Client: The target is a type II toxin-antitoxin system ParE-like toxin domain-containing protein from Bacillales.

Target sequence: MSKDLLPYQLSKRAGKRLKKIRNSDQPLYQKMNEVITSIRIDPDIGEAKKGDLKGYSCVDVHHRGTNYEICYTVEENEEGELVLVVLLGPRENFYPELKRYLGL

Starting nanobody: EVQLVESGGRLVRTGGSLRLSCAASGRTGDIKLMGWFRQAPGKEREVVAAISTKNGTTWHADFVKGRFTISRDNAKNTVYLQMNSLKPEDTAVYYCAAILKGYYLSSGGNYWGQGTQVTVSS

The two are predicted to dock like this:
Amino acid sequence: MSKDLLPYQLSKRAGKRLKKIRNSDQPLYQKMNEVITSIRIDPDIGEAKKGDLKGYSCVDVHHRGTNYEICYTVEENEEGELVLVVLLGPRENFYPELKRYLGL
Amino acid sequence: EVQLVESGGRLVRTGGSLRLSCAASGRTGDIKLMGWFRQAPGKEREVVAAISTKNGTTWHADFVKGRFTISRDNAKNTVYLQMNSLKPEDTAVYYCAAILKGYYLSSGGNYWGQGTQVTVSS
């Protein structure tokens, strides 16, 4: 018996950035969605973070010479597990921004 | 290192069925996802379906939903692609891919088989 993909949500900031990427760089938009799909198949594909970011995982995404990050966590509710994509964007200054966004 | 060997591609008629197999060997314990990709002449390679090696969660591209089914035999380290209601547009070389931690579904997967040709005639 096969299992369905985990449901997912984007944080407000992640959603706004993905929309901007869709408008400015369609190949990157497609690649970001492929990464999210991969996470929804198996969230263990990402790198678990430590310290202040314990509980979050990230995937590195290479695109045309630029490195991007997608950070997510898996939340559990009455219906099961859900992937929350917390932040995505260029790797430069990504982790300081992520910590600030999370209030850390 | 991981090696992947596809089999099962052949000529079939429109509306026919076909099952592809992909046997994995080597350091298979590091594989997180296995998937099927296809590439038709003059087109980019595209992902068709994927399966988690951990819990069997599957995903299928919209253009094959309801027609193709990925599955896995854990005991043999083998994945399958059951292809039903085949159309001429499904004609392509089909590739098996293994995806390790830190990677994701893309045409640039970690390990690839050599491919198996599927041809669907009118």

Consultant: Every structure and outcome here comes from computational prediction, not measurement.

Client: Numbering each chain sequentially, binder W59 in CDR2 rests on target L5, T37 and I41, and the backbone of L105 in CDR3 hydrogen-bonds to target S38. With W59E+L105S, would the complex be more or less stable?

Consultant: Far less stable, by prediction. No reliable bound arrangement emerges. Trading a large aromatic ring for a carboxylate beside hydrophobic target residues is probably costly, though L105S may contribute.

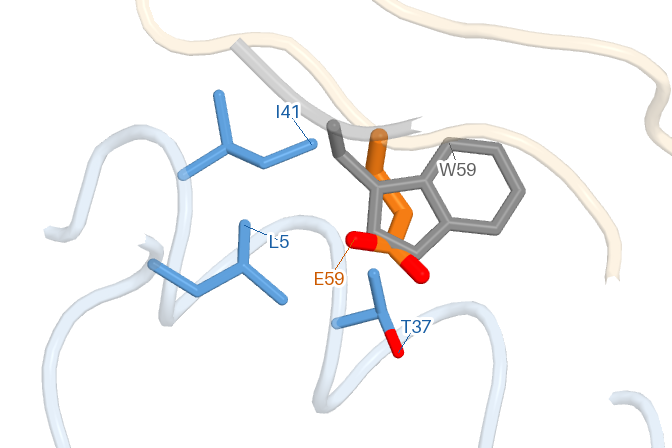
W59E is shown with target L5, T37 and I41, with the old side chain gray, the new one orange and target residues blue. In every panel, a dashed line is a polar contact in that particular model; only those that persist from model to model count as bonds in the text.

Client: Binder I51 only grazes target I41, while T57 sits against target K3, L5 and I41. I51Y+T57Q: good idea or bad idea for binding?

Consultant: Bad idea; predicted binding drops sharply. The variant cannot be placed on the target with confidence. Two larger side chains may crowd CDR2 near target I41, but there are no dependable contacts to confirm that.

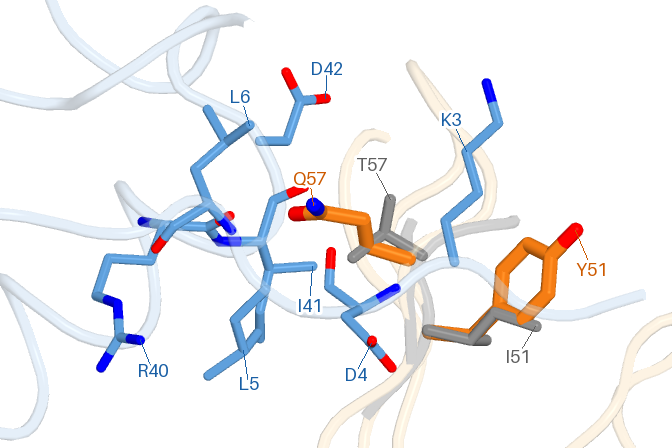
I51Y+T57Q is overlaid on the parent's pose, near target K3, L5 and I41.

Client: Binder K101 hydrogen-bonds to the backbone of target D44 and G46 and leans on I45. Does T57M+K101I, which also alters the contact with target K3, L5 and I41, make the binder less effective?

Consultant: Yes, it is predicted to be much less effective, with no trustworthy binding geometry. Isoleucine cannot make lysine's side-chain hydrogen bonds, a plausible cost that I can't separate from that of T57M.

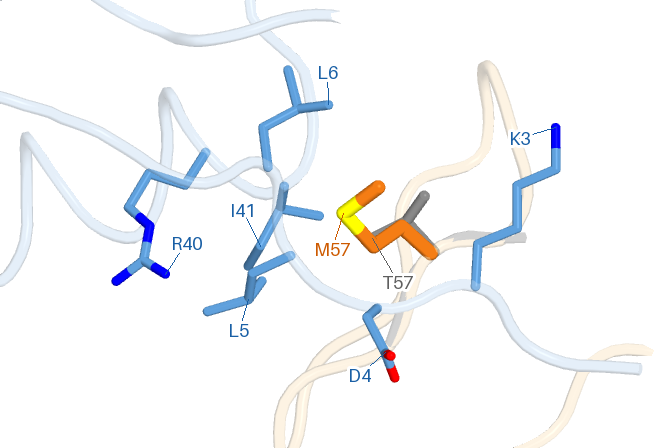
T57M is overlaid on the parent's pose, beside target K3, L5, L6 and I41.

Client: Binder G56 just brushes target S2 and K3, next to T57 on its K3, L5 and I41 patch. Does G56N+T57M push affinity up or down?

Consultant: Down, and steeply, in the prediction. N56 has no lasting contact, and M57 lies against target L5, L6 and I41. Binder T58 also loses its backbone hydrogen bond to target K3, suggesting that one or both replacements disturb the pairing with the target's N-terminal loop.

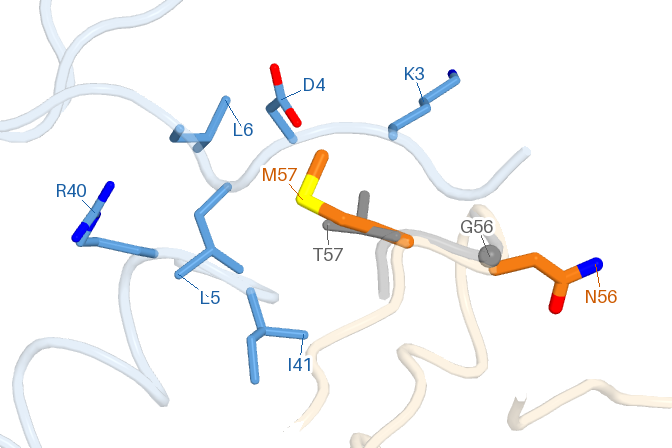
G56N+T57M is shown with target K3, L5, L6 and I41.

Client: Binder Y104 nestles against target K31, V35 and V61, and S106 scarcely reaches target E34. Suppose Y104D+S106T goes in. What happens to binding?

Consultant: Computed binding decreases greatly. D104 keeps only target V35, while T106 meets K31 and E34. Binder K32 and K101 gain salt bridges to target D44, but T58 loses its backbone bond to K3. The new charge pairs apparently cannot make up for that loss and the reduced cover over the valines.

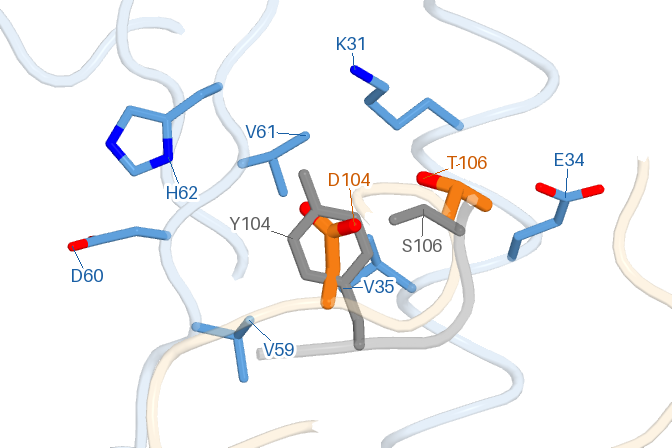
Y104D+S106T appears with target K31, E34, V35 and V61.

Client: Binder N55 lightly touches target K3 and I41, as S106 does target E34. Would N55S+S106G leave the complex more or less stable?

Consultant: More stable, as modelled, so this variant becomes the parent. Both new residues remain marginal contacts. Elsewhere, binder S52 now meets target I41, K101 reaches target E47, and Y104 exchanges target K31 for E34. Smaller residues at the rim may let the loops settle better, though neither replacement can take the credit alone.

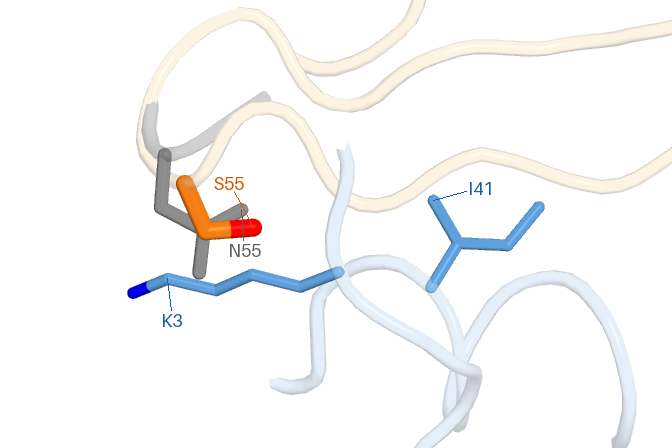
N55S is shown beside target K3 and I41.

Client: In this parent, T57 still contacts target K3, L5 and I41, and binder Y103 skims target I45. Is T57Y+Y103V a good or bad idea?

Consultant: A bad one; predicted affinity falls a long way. Y57 retains only target K3, and V103 grazes V59 and D60. Binder T58 gains a hydrogen bond to the backbone of target M1, but binder L33 loses target I45, S52 loses I41, and K101 loses its bond to D44. The ring at 57 may fit poorly and shift the interface, with Y103V possibly contributing.

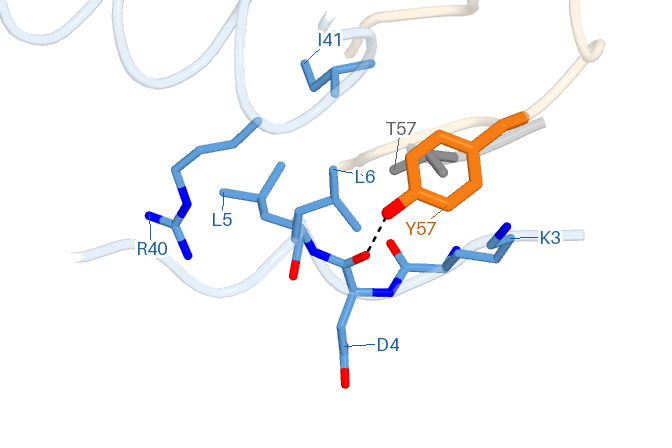
T57Y is shown with target K3, L5 and I41.

Client: In CDR1, binder K32 lies on target I45, and L33 on target S38, I41 and I45. Does K32L+L33I render the binder less effective?

Consultant: No, it is predicted to be more effective, and both replacements carry forward. L32 contacts target D44 and I45, while I33 keeps the leucine's partners and adds D42. Branched hydrophobic side chains plausibly fit more snugly around the target's I41 and I45, although the gain belongs to the pair.

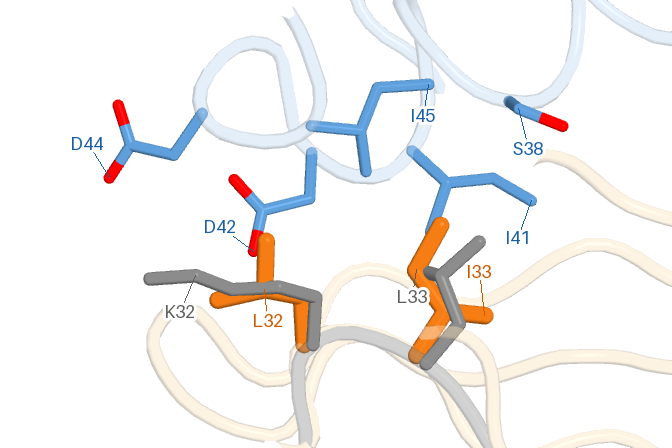
K32L+L33I appears with target S38, I41, D42, D44 and I45.

Client: Neither M34 nor G108 of the binder keeps in contact with the target. Which way does M34V+G108P move affinity?

Consultant: Up, according to the prediction, making this the new parent. V34 and P108 make no consistent target contact either, so the contacts don't explain the gain. Valine might adjust the nanobody's internal packing and proline might stiffen CDR3, but that is conjecture.

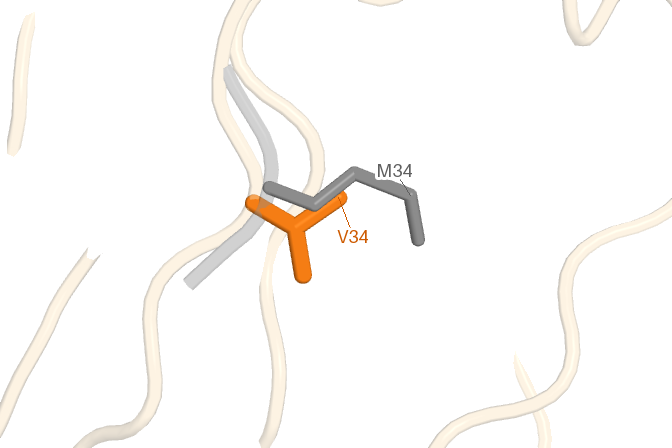
M34V is shown with no target residue near enough to draw.

Client: Binder T58 touches target S2 and pairs backbone to backbone with K3, while T57 covers target K3, L5 and I41. What happens to binding with T57K+T58M?

Consultant: Predicted binding stays about level, and the parent is kept. K57 gives up target L5 and I41, but hydrogen-bonds to the backbone of S2 and D4 and lies along K3, D4 and L6. M58 rests on target K3 and preserves the backbone bond, while binder S52 loses target I41. The new hydrogen bonds may offset the lost packing, so a long side chain can be accommodated at 57.

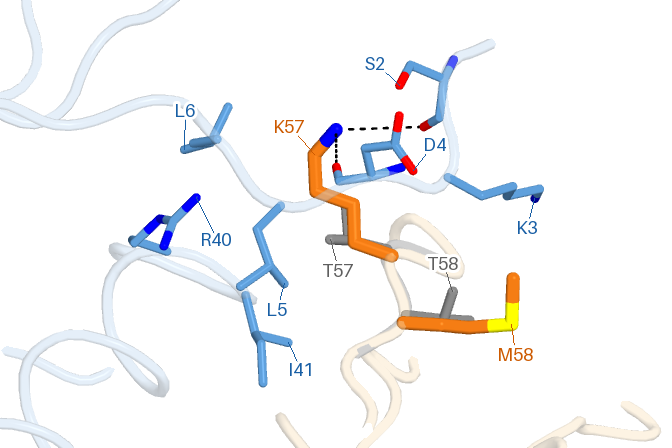
T57K+T58M is shown with target S2, K3, D4, L5, L6 and I41.

Client: Binder A50 has only a glancing contact with target I41, and Y104 now sits on target V35 and V61. If A50I+Y104N went in, would the complex gain or lose stability?

Consultant: It is expected to lose a great deal, and no convincing bound structure results. Asparagine is probably too small and polar to cover the valines, and extra bulk at 50 could also interfere.

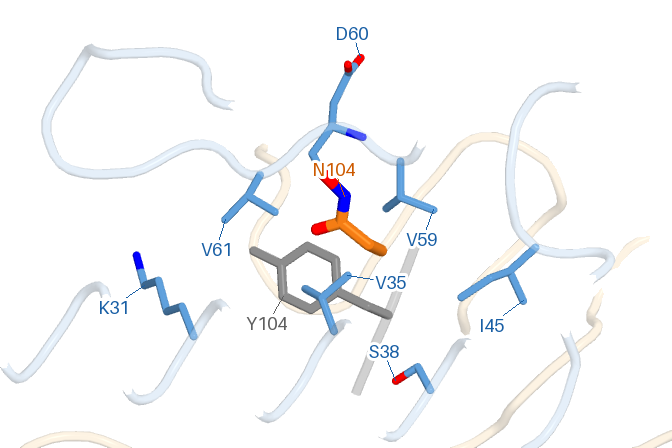
Y104N is shown among target K31, V35, S38 and V61.

Client: Binder G29 has no stable contact with the target, and Y103 only brushes target I45. G29S+Y103K: good or bad for binding?

Consultant: Neither, really. Modelled binding holds steady, and the parent stays. S29 still has no regular partner, and K103 brushes target I45 as the tyrosine does. Both positions seem peripheral enough to accept these polar side chains.

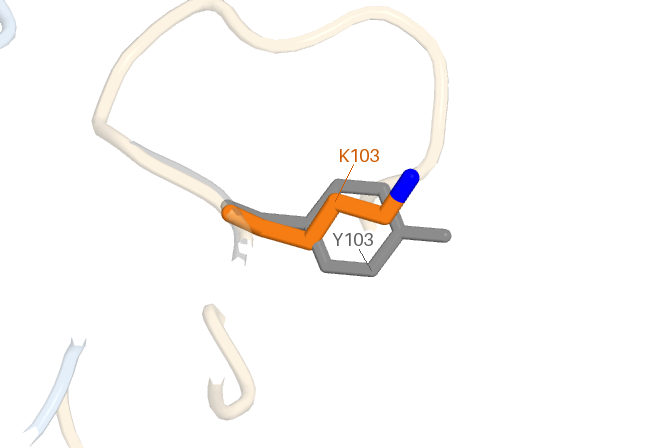
Y103K appears with no target residue close enough to draw.

Client: Binder L32 rests against target D44 and I45, and G102 shares a backbone hydrogen bond with I45. Does L32Q+G102F make the binder less effective?

Consultant: Yes, less effective in the prediction. Q32 keeps target I45 and hydrogen-bonds to D42. F102 preserves the backbone bond and adds contact with target G46 and E47. However, binder I33 loses target I45, and K101 moves from target E47 to I45. The added contacts may come at the price of a poorer fit around that isoleucine.

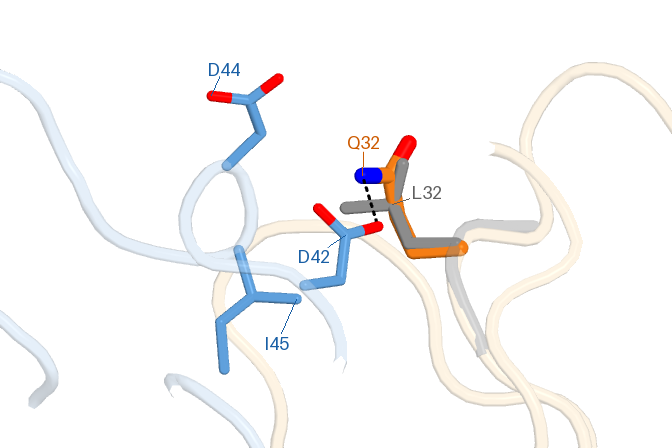
L32Q is shown beside target D42, D44 and I45.

Client: Binder I33 fits among target S38, I41, D42 and I45, and L105 bonds through its backbone to target S38. In your view, does I33N+L105H send affinity up or down?

Consultant: Far down, as computed, with no dependable placement on the target. A polar amide between two target isoleucines would likely sacrifice hydrophobic packing. Histidine could in principle keep the backbone bond, but its side chain may do harm too.

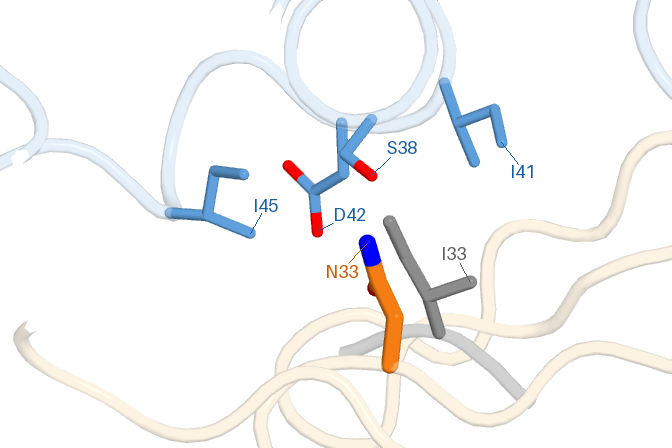
I33N appears among target S38, I41, D42 and I45.

Client: Back to binder T57, on target K3, L5 and I41, and Y103, at the edge of target I45. What does T57F+Y103V do to binding?

Consultant: Predicted binding decreases markedly. F57 contacts target K3, D4 and L6, V103 hardly reaches I45, and binder K101 loses target E47. Like lysine, phenylalanine leaves L5 and I41, but it offers no side-chain hydrogen bonds in return, which may explain the difference. Both aromatic replacements at 57 come with Y103V, however, so the valine could also be responsible.

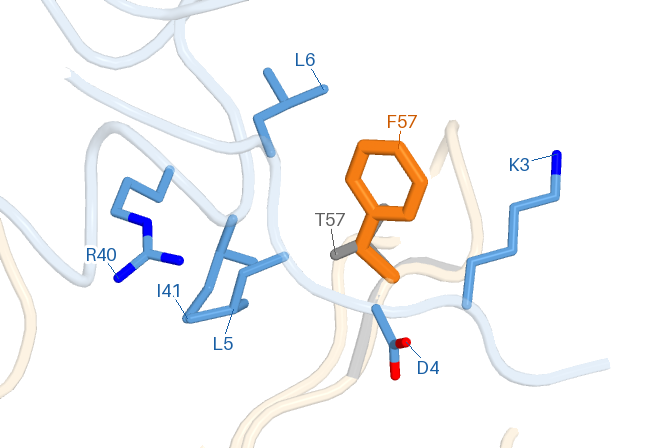
T57F is shown with target K3, D4, L5, L6 and I41.

Client: With binder L32 on target D44 and I45, and Y104 on target V35 and V61, would L32N+Y104K give a more or less stable complex?

Consultant: A much less stable one, by prediction. N32 hydrogen-bonds to target D42 and keeps I45, but K104 leaves the valines and merely grazes target H62. Binder K101 also loses its bond to target G46 and its contact with E47. Losing the aromatic cover is a likely cause, consistent with the aspartate and asparagine variants at 104, though each includes a second replacement.

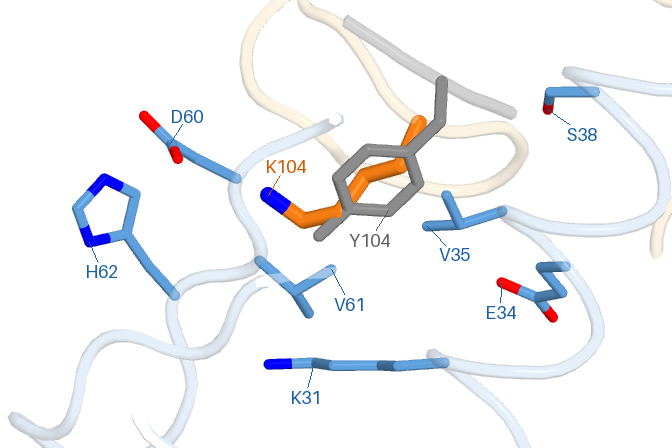
Y104K is shown with target V35, V61 and H62.

Client: Which design comes out best overall?

Consultant: The one carrying K32L+L33I+M34V+N55S+S106G+G108P. It is predicted to bind far better than the starting nanobody, and its interface is modelled with confidence.

Final sequence: EVQLVESGGRLVRTGGSLRLSCAASGRTGDILIVGWFRQAPGKEREVVAAISTKSGTTWHADFVKGRFTISRDNAKNTVYLQMNSLKPEDTAVYYCAAILKGYYLGSPGNYWGQGTQVTVSS

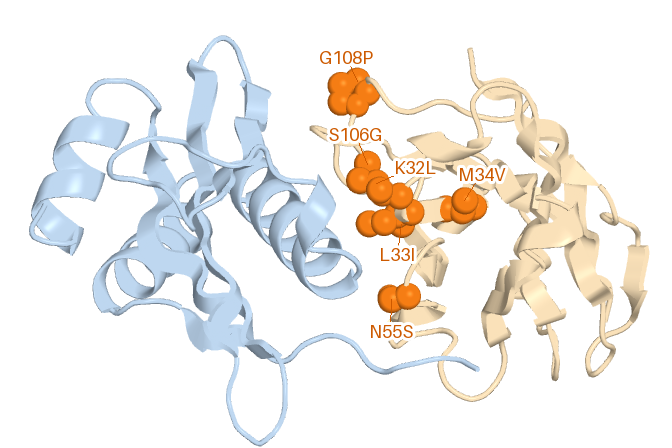
The whole final complex shows the target in pale blue and the binder in pale orange, with side chains that differ from the start as orange spheres.

Client: What does this target want from a binder?

Consultant: The predictions favor hydrophobic packing framed by backbone hydrogen bonds. Branched nonpolar L32 and I33 on the binder cover the area around target I41 and I45. Aromatic W59 spans target L5, T37 and I41, and aromatic Y104 covers target V35 and V61. Compact S52 and T57 also meet target I41, although lysine at 57, with its new hydrogen bonds, is tolerated alongside T58M.

The backbones of binder G56 and T58 bond to target K3, that of G102 to target I45, and that of L105 to target S38. Binder K101 supplies a long hydrogen-bond donor for the backbone of target D44 and G46. Small residues at binder 55 and 106 are favored together, as is V34 with P108.

Since every variant has paired replacements, lessons about single positions remain inferences. With that limit, the predictions argue against swapping binder I33, W59 or Y104 for small polar or charged residues, putting bulky uncharged side chains at 57, or removing K101's donor. They also discourage adding a salt bridge or hydrogen bond at the expense of packing on target I45, V35 and V61.